Swapping residues in a nanobody against type II secretion system protein I

The target is protein I of the Vibrio type II secretion system, which exports proteins across the outer membrane. The site is a stretch of helix and the loop that follows it.

Target sequence: MFATAAISVIRSVSQHINTVSYLEEKMFAAMVVDNQMANVMLDTGALKAKNGTEELAGRTWYWKVTPVATTQPLLKAFDVSVATAKNASPVVTVRSYVAQ

Starting nanobody: EVQLVESGGGLVQPGGSLRLSCAASGRTDLILANGWFRQAPGKGRELVASIQSRDGRTYYPDSVEGRFTISRDNAKRMVYLQMNSLRAEDTAVYYCAARVRIGADFSRVYWGQGTQVTVSS

Co-folded model of the target and the binder:
Amino acid sequence: MFATAAISVIRSVSQHINTVSYLEEKMFAAMVVDNQMANVMLDTGALKAKNGTEELAGRTWYWKVTPVATTQPLLKAFDVSVATAKNASPVVTVRSYVAQ
Amino acid sequence: EVQLVESGGGLVQPGGSLRLSCAASGRTDLILANGWFRQAPGKGRELVASIQSRDGRTYYPDSVEGRFTISRDNAKRMVYLQMNSLRAEDTAVYYCAARVRIGADFSRVYWGQGTQVTVSS
């Protein structure tokens, strides 16, 4: 479900020429983020940096999972980010947490 | 490709029980893990149970630990969530999920359509 990520995307500053295309892009990127967040949550292995691609809406989306240090030893954090091109700045980034 | 279909949702009183079922079809041999997620109105999707295909190891967050049990019947290609001692806060749409291998180091999550569970007097 994409409600939280979609809300974050909608609050971005918009230019009227590109507003609809920009919101659609953020919405699809958030869907890719949500899937990768679930992927991490269903994985019992060590949380590690990963990247890859996903095909959605006829496009290739570039995702990255990045571990984030926390001060609590039983709580691990990670960022999931998605870009529209390899090595481009992400259009959506969401932080989530898993317990050890 | 994997397809998942949930069933077993409904209305139940606080303290009651429900058992959710998830039927899997397609390349179920590639499933690495199954899980149940839930989403209450206005909230994000949260993991409530998972089970690993390899060793059967389970995980539950504190909010449902001791009340929910995930299990798997590989012969029937079914995954179940037994929910006991239900509370109003358990009201949500429940989604079955499968983490599926799609390449040497890649996996993807497939989702069912969701089933509504309502806990109300």
């Amino acid at each position: 479900m994409f409600a939280t990520a979609a809300i974050s995307v909608i609050r971005s500053v918009s230019q009227h020429i590109n507003t609809v295309s920009y919101l659609e892009e953020k919405m699809f990127a958030a869907m890719v983020v949500d899937n990768q967040m679930a992927n991490v949550m269903l994985d019992t292995g060590a949380l590690k940096a990963k990247n890859g691609t996903e095909e959605l809406a006829g496009r290739t989306w570039y995702w990255k999972v990045t571990p984030v240090a926390t001060t609590q030893p039983l709580l691990k954090a990670f960022d999931v980010s998605v870009a529209t091109a390899k090595n481009a700045s992400p259009v959506v980034t969401v932080r989530s947490y898993v317990a050890q | 490709e994997v397809q998942l279909v949930e069933s077993g949702g409904g209305l139940v009183q606080p303290g009651g029980s429900l058992r959710l079922s998830c039927a899997a079809s397609g390349r179920t041999d590639l499933i690495l893990a199954n899980g149940w997620f839930r989403q209450a109105p206005g909230k994000g999707r949260e993991l409530v149970a998972s089970i690993q295909s390899r060793d059967g190891r389970t995980y539950y967050p504190d909010s449902v630990e001791g009340r929910f049990t995930i299990s798997r019947d590989n012969a029937k290609r079914m995954v179940y969530l037994q929910m006991n001692s239900l509370r109003a806060e358990d009201t949500a749409v429940y989604y079955c999920a499968a983490r599926v291998r799609i390449g040497a180091d890649f996996s993807r999550v497939y989702w069912g359509q969701g089933t509504q569970v309502t806990v109300s007097s």

Residues are numbered sequentially along each chain, without an antibody numbering scheme. All structures and outcomes here come from computation, not from experiment.

At the start, the nanobody's framework residues Phe37, Leu47 and Trp111 cover a nonpolar patch formed by target Ala38, Met41 and Leu42. From CDR2, Gln52 hydrogen-bonds to the backbone of target Leu42 and rests against Thr44. From CDR3, Arg99 and Ser107 hydrogen-bond to target Asn39, Arg99 forms a salt bridge with Asp43, and Val109 lies along the helix. Every swap is in the nanobody, and each mutant is compared with the parent sequence, the best design so far.

Following Ser107→Thr/Val109→Tyr, the target is predicted to be bound far more weakly. In the parent, these CDR3 residues hydrogen-bond to target Asn39 and Asn35, respectively, but the mutant has no reliable placement. Tyrosine may be too large for valine's spot against target Ala38, though the swaps cannot be separated.

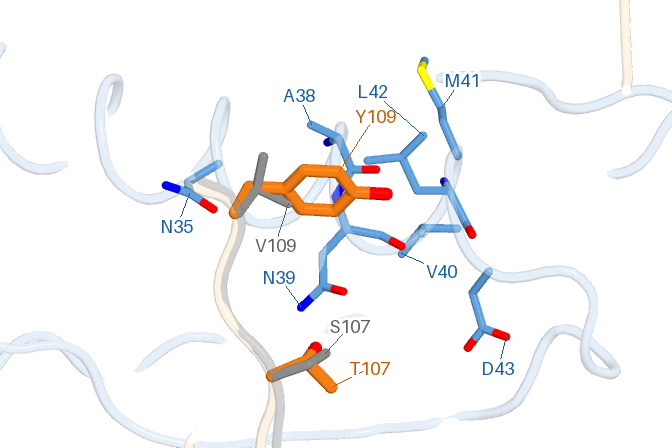
Ser107→Thr/Val109→Tyr laid onto the parent's pose near target Asn35, Ala38 and Asn39, with old side chains gray, new ones orange and target residues blue. In every panel, a dashed line is a polar contact in that particular model; the description keeps to bonds found in a majority of the models.

For Ala33→His/Tyr59→Met, the prediction is weaker affinity. In CDR1, His33 reaches target Leu42, which alanine only grazed, and hydrogen-bonds to its backbone. However, nanobody Gln52 loses its own bond to that backbone, so the new bond may merely displace an old one. Met59 gives up a faint contact with target Ala99.

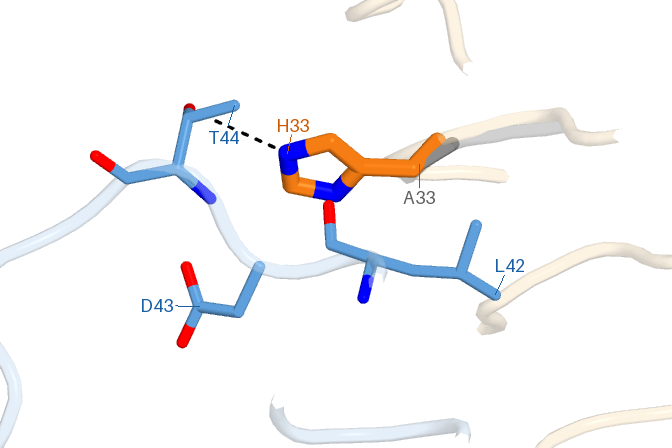
Ala33→His beside target Leu42, Asp43 and Thr44.

With Gly35→Trp/Gln52→Asn, modelled binding worsens sharply, and no dependable complex emerges. Nanobody Gly35 in CDR1 lies just within reach of target Leu42, where tryptophan probably lacks room. Asparagine keeps glutamine's amide but may be too short to bond to that leucine's backbone.

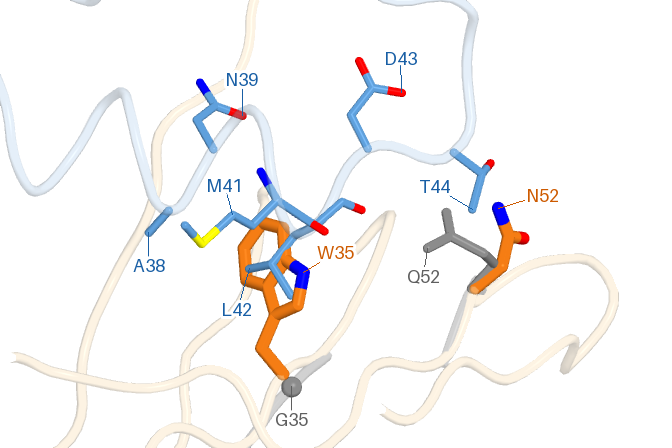
Gly35→Trp/Gln52→Asn laid onto the parent's pose around target Leu42 and Thr44.

Assuming the nanobody acquires Ala104→Pro/Arg108→Pro, the complex is expected to be more stable. Position 104 stays off the target, and Pro108 only brushes target Asn39, where arginine also brushed Asn35 and Glu54. Nanobody Phe37 gains target Met37, and Trp111 gains a hydrogen bond to Asn35. Meanwhile, Ser107 loses its side-chain bond to target Asn39, and Val109 lets go of Asn35 and Leu42. Proline restricts the backbone, so the pair may hold CDR3 in a favorable shape. This becomes the parent sequence.

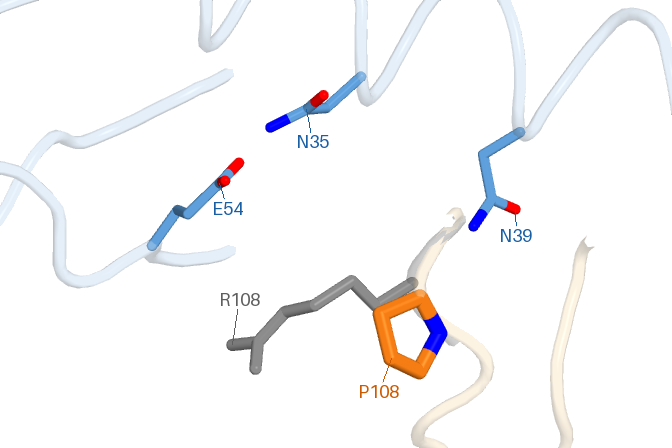
Arg108→Pro near target Asn35, Asn39 and Glu54.

After Gln52→Ser/Arg99→Lys, the target should be held far less tightly, by prediction. Lys99 preserves the salt bridge to target Asp43 and hydrogen bonding to Asn39. Ser52, however, loses the bond to the target's Leu42 backbone and scarcely reaches Thr44. The shortened side chain at 52 is a plausible cause.

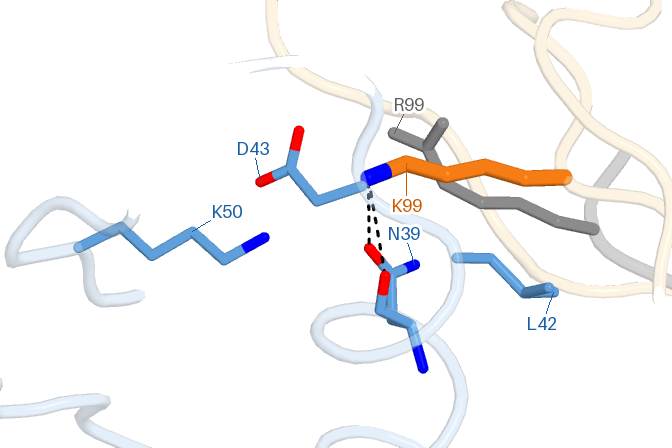
Arg99→Lys among target Asn39, Leu42, Asp43 and Lys50.

Asn34→Tyr/Ser50→Arg/Arg99→Lys/Val109→Ala greatly weakens predicted affinity. In CDR2, Arg50 gains a hydrogen bond to the backbone of target Met41, but nanobody Gln52 loses its bond to Leu42. Lys99 makes no salt bridge here, the smaller Ala109 no longer reaches target Asn39, and Tyr34 stays marginal. The losses seem to outweigh the new bond.

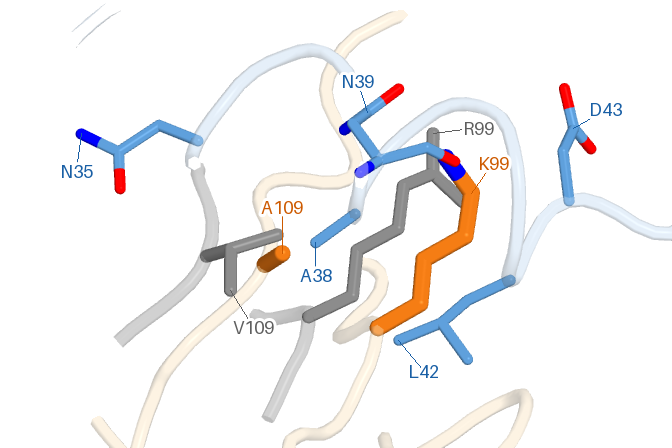
Arg99→Lys/Val109→Ala facing target Ala38, Asn39 and Asp43.

When the swaps are Ser50→Thr/Pro108→Arg, computed binding worsens. Threonine's added methyl group accompanies closer contact with target Leu42, and nanobody Ser107 and Val109 recover some starting contacts. But Phe37 loses target Met37. Removing the proline may undo part of the earlier gain, though Thr50 could also contribute.

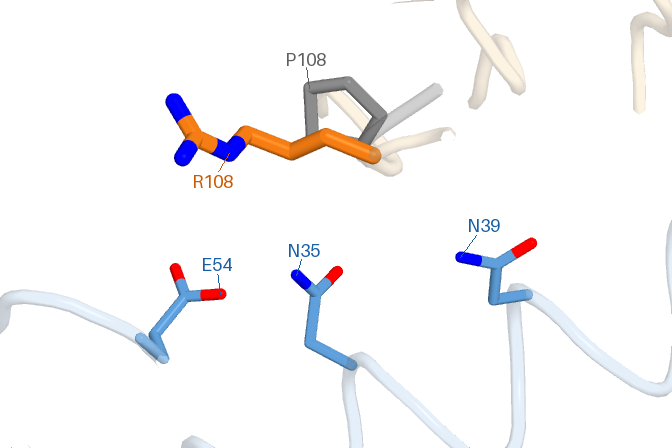
Pro108→Arg near target Asn35, Asn39 and Glu54.

Given Arg54→Glu/Arg99→Lys/Pro104→Ala/Pro108→Arg, the modelled complex is much less stable. Nanobody positions 54 and 104 stay clear of the target, Lys99 keeps the bridge to target Asp43, and Arg108 adds one to target Glu54. Yet both prolines are gone, and nanobody Phe37 again loses Met37. An extra salt bridge need not mean a better design.

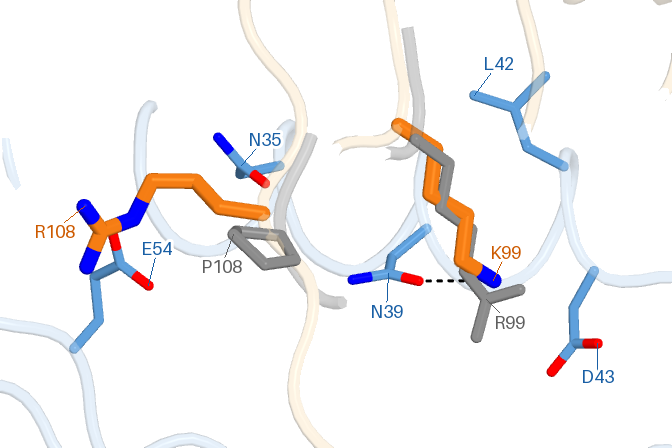
Arg99→Lys/Pro108→Arg with target Asn39, Asp43 and Glu54.

Following Arg99→Tyr/Val109→Tyr, predicted binding is far poorer, and the nanobody's position becomes uncertain. Tyrosine cannot replace the positive charge that paired with target Asp43, and the ring at 109 may crowd target Ala38 and Asn39.

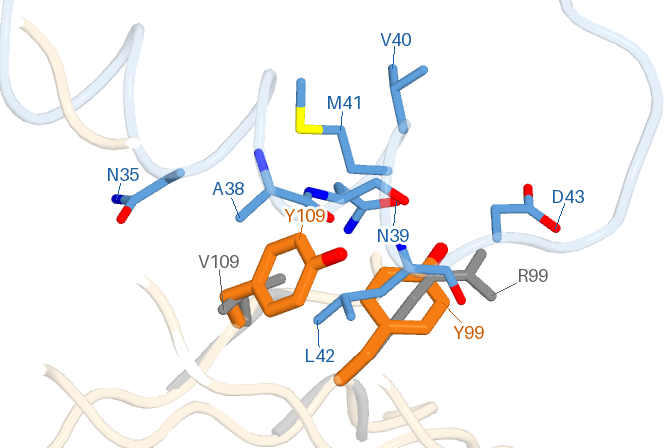
Arg99→Tyr/Val109→Tyr laid onto the parent's pose along target Ala38, Asn39 and Asp43.

Ser107→Thr/Val109→Leu brings a large drop in computed affinity. Thr107 keeps the backbone bond to target Asn39, and Leu109 adds Leu42 to valine's contacts. Elsewhere, nanobody Phe37 loses Met37, while Arg99 sits less snugly against target Asn39 and approaches the like-charged Lys50. Even conservative swaps here may shift their neighbors.

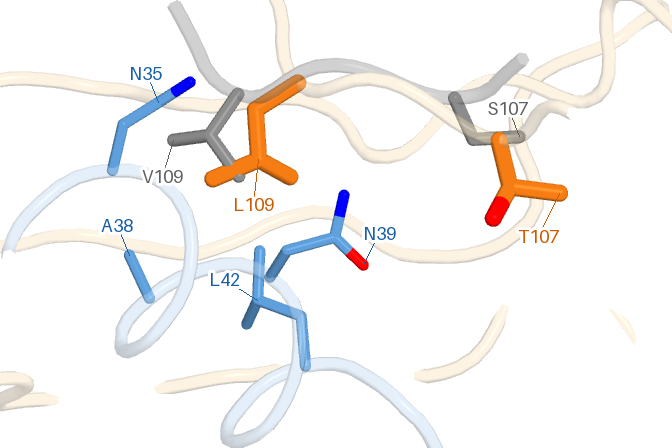
Ser107→Thr/Val109→Leu against target Asn35, Ala38, Asn39 and Leu42.

With Asn34→Met/Tyr59→Phe/Arg99→Asn/Val109→Ala, binding is predicted to worsen greatly, and no trustworthy arrangement is found. Nanobody positions 34 and 59 had only glancing contacts. Likelier causes are the short, neutral Asn99, which cannot form a salt bridge with target Asp43, and Ala109, which covers less of the helix.

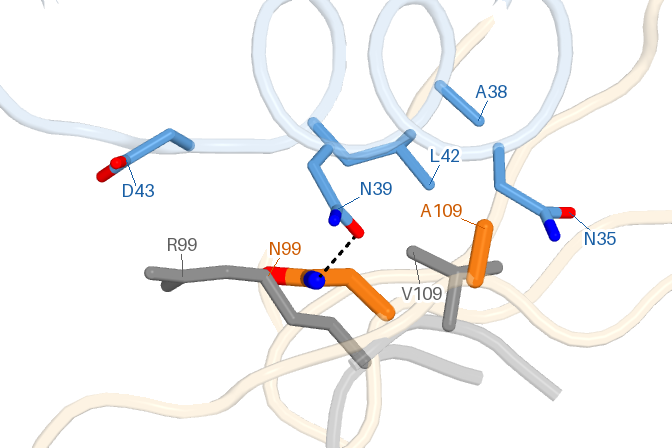
Arg99→Asn/Val109→Ala near target Ala38, Asn39 and Asp43.

If the nanobody takes on Ser50→Met/Gln52→Tyr/Ala97→Met/Pro108→Ser, the expected complex is far less stable, with no settled geometry. Nanobody Ser50, Gln52 and Ala97 all border target Leu42, so enlarging them together may overfill that space. Losing the proline may also loosen CDR3.

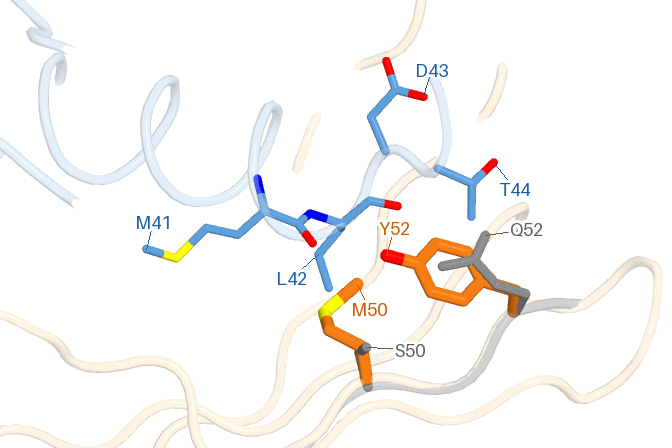
Ser50→Met/Gln52→Tyr laid onto the parent's pose around target Met41, Leu42 and Thr44.

After Leu30→Ser/Arg99→Lys/Ile102→Leu/Phe106→Lys, the target is predicted to be bound better. Lys99 retains the salt bridge to target Asp43 and hydrogen-bonds to both the side chain and the backbone of Asn39, whereas arginine bonded only to the side chain. Positions 30, 102 and 106 make no lasting target contact before or after. Since Lys99 also appears in much poorer mutants, the contacts do not fully explain the gain, which belongs to the set. This is the new parent sequence.

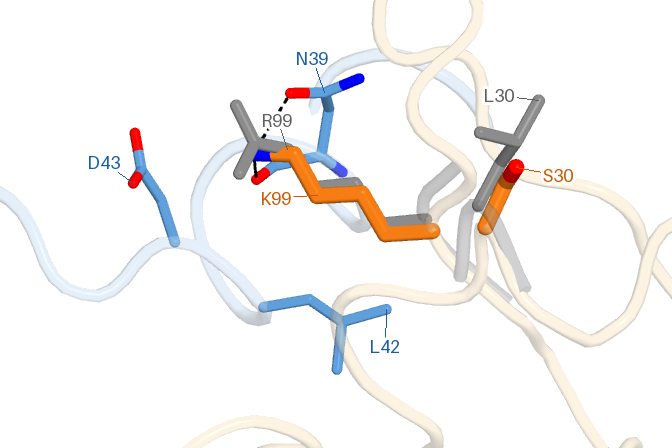
The mutant carrying Leu30→Ser/Arg99→Lys, with target Asn39, Leu42 and Asp43.

Asn34→Asp/Tyr59→Asp leaves predicted affinity about as it is. Nanobody residue 34 still just skims target Leu42, and residue 59 loses its faint touch on target Ala99. These peripheral positions apparently tolerate negative charge. The parent sequence is kept.

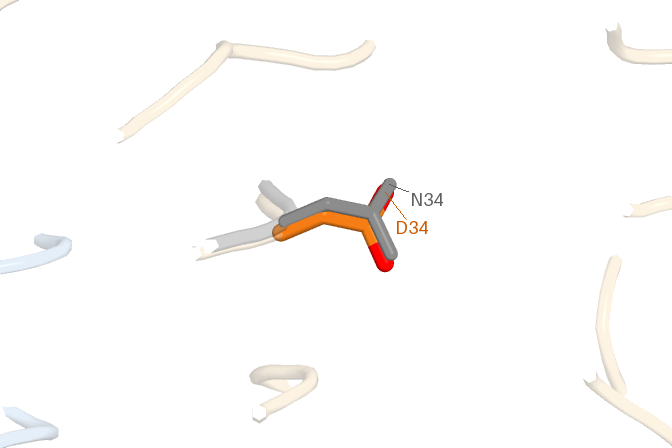
Asn34→Asp, with no target residue close enough to be drawn.

In the case of Gly35→Asp/Ser107→Thr, modelled binding deteriorates steeply, and the nanobody cannot be placed with confidence. Aspartate would put bulk and charge beside the nonpolar target Leu42. Threonine adds a branch where serine's backbone bonds to target Asn39, and either swap could be responsible.

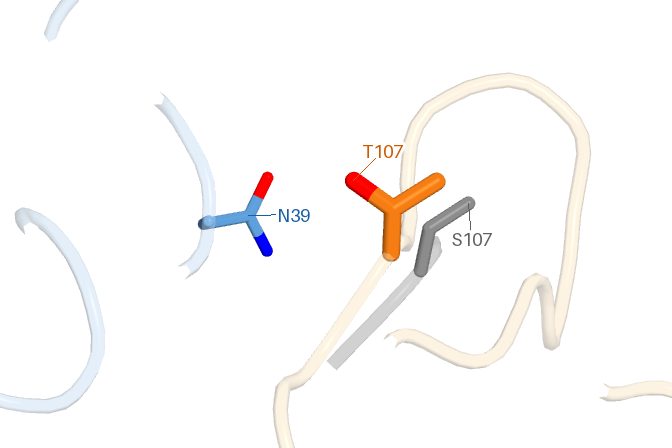
Ser107→Thr laid onto the parent's pose beside target Asn39.

Assuming Asn34→Lys/Gly35→Asn/Tyr59→Glu/Val109→Ile, the complex is predicted to be much less stable, and its structure is unclear. Nanobody positions 34 and 59 have already accepted charges, albeit different ones. Suspicion therefore falls more on Asn35 and Ile109, which add bulk next to target Leu42 and Ala38, respectively.

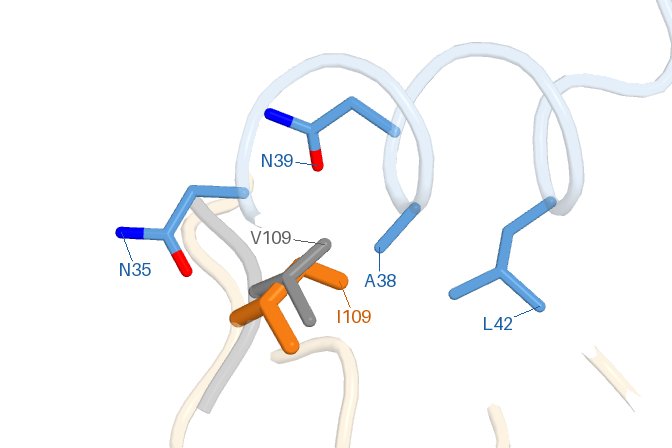
Val109→Ile near target Asn35, Ala38, Asn39 and Leu42.

Following Gln52→Tyr/Pro108→Tyr, the computed hold on the target is far weaker. Tyr52 lies against target Leu42, Asp43 and Thr44 but lacks glutamine's backbone hydrogen bond. Tyr108 bonds to target Asn35 and meets Glu54, and nanobody Ser107 and Val109 regain their starting bonds. However, framework Phe37 loses target Met37, and framework Arg45 loses a salt bridge to target Asp34. The added loop contacts seem to come at the framework's expense.

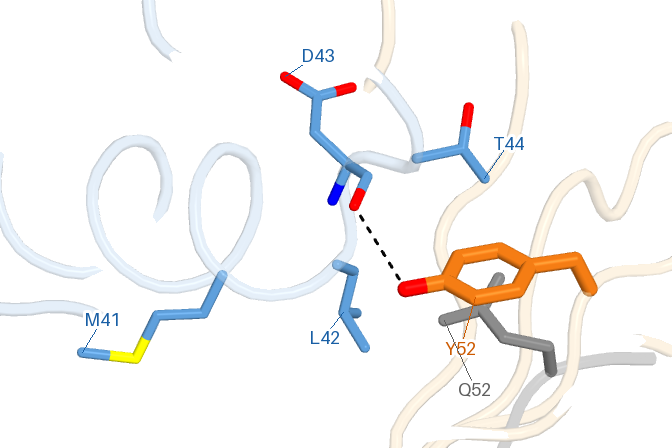
Gln52→Tyr beside target Met41, Leu42, Asp43 and Thr44.

For Gly35→Met/Ser107→Met, predicted affinity falls a long way, and no credible binding mode remains. Methionine is nonpolar like target Leu42, so a problem at nanobody position 35 would probably be one of size. Met107 also brings a long side chain to the backbone contact with target Asn39.

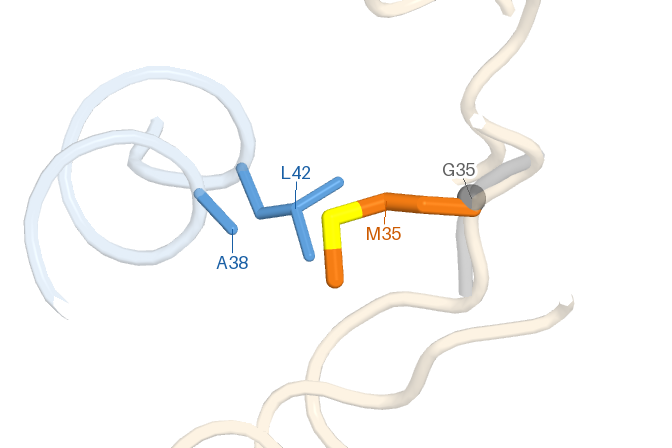
Gly35→Met laid onto the parent's pose near target Ala38 and Leu42.

With Gly35→Glu/Ser50→Glu/Gln52→Tyr/Val109→Lys, expected binding worsens severely, and the complex cannot be modelled reliably. The swaps place charges against nonpolar target Ala38 and Leu42 and remove the amide that bonded to the target backbone. Burying charges without partners is generally costly and may be so here.

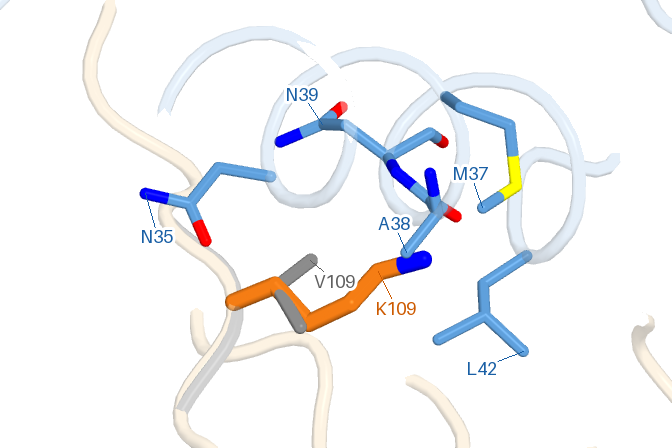
Val109→Lys laid onto the parent's pose near target Ala38, Asn39 and Leu42.

The best design overall carries Leu30→Ser/Arg99→Lys/Ile102→Leu/Ala104→Pro/Phe106→Lys/Arg108→Pro. It has a confidently modelled interface and is predicted to bind far better than the starting nanobody.

Final sequence: EVQLVESGGGLVQPGGSLRLSCAASGRTDSILANGWFRQAPGKGRELVASIQSRDGRTYYPDSVEGRFTISRDNAKRMVYLQMNSLRAEDTAVYYCAAKVRLGPDKSPVYWGQGTQVTVSS

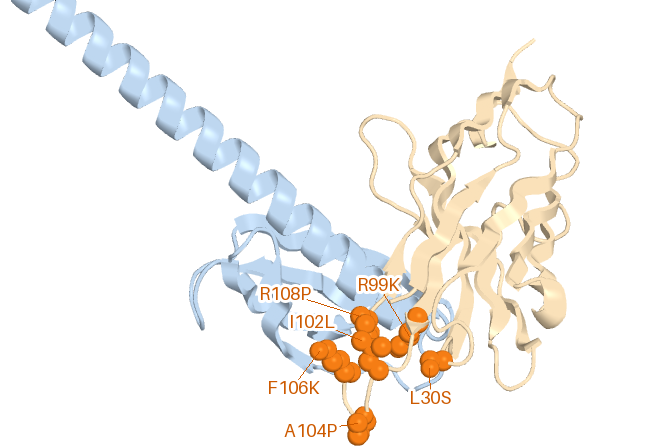
The whole final complex, with the target pale blue, the nanobody pale orange and side chains that differ from the start as orange spheres.

The predictions favor a nanobody whose framework lies against the target helix. Nonpolar Phe37 and Leu47 cover target Met37, Ala38, Met41 and Leu42, Trp111 bonds to target Asn35, and Arg45 pairs with target Asp34. Position 99 suits a long, positive side chain, lysine or arginine, that reaches target Asn39 and Asp43. Glutamine at 52 supplies a hydrogen bond to the target's Leu42 backbone. In CDR3, the favored pattern is a small serine at 107, a compact valine at 109, and prolines at 104 and 108.

The predictions disfavor replacing nanobody Gly35, crowding target Leu42 with bulk or charge, resizing Val109, and trading Gln52's hydrogen bond or the framework's contacts for new ones elsewhere. Nanobody positions 34 and 59 look more forgiving. Because every mutant combines swaps, these preferences are inferred from recurring patterns, and no single swap's effect is isolated.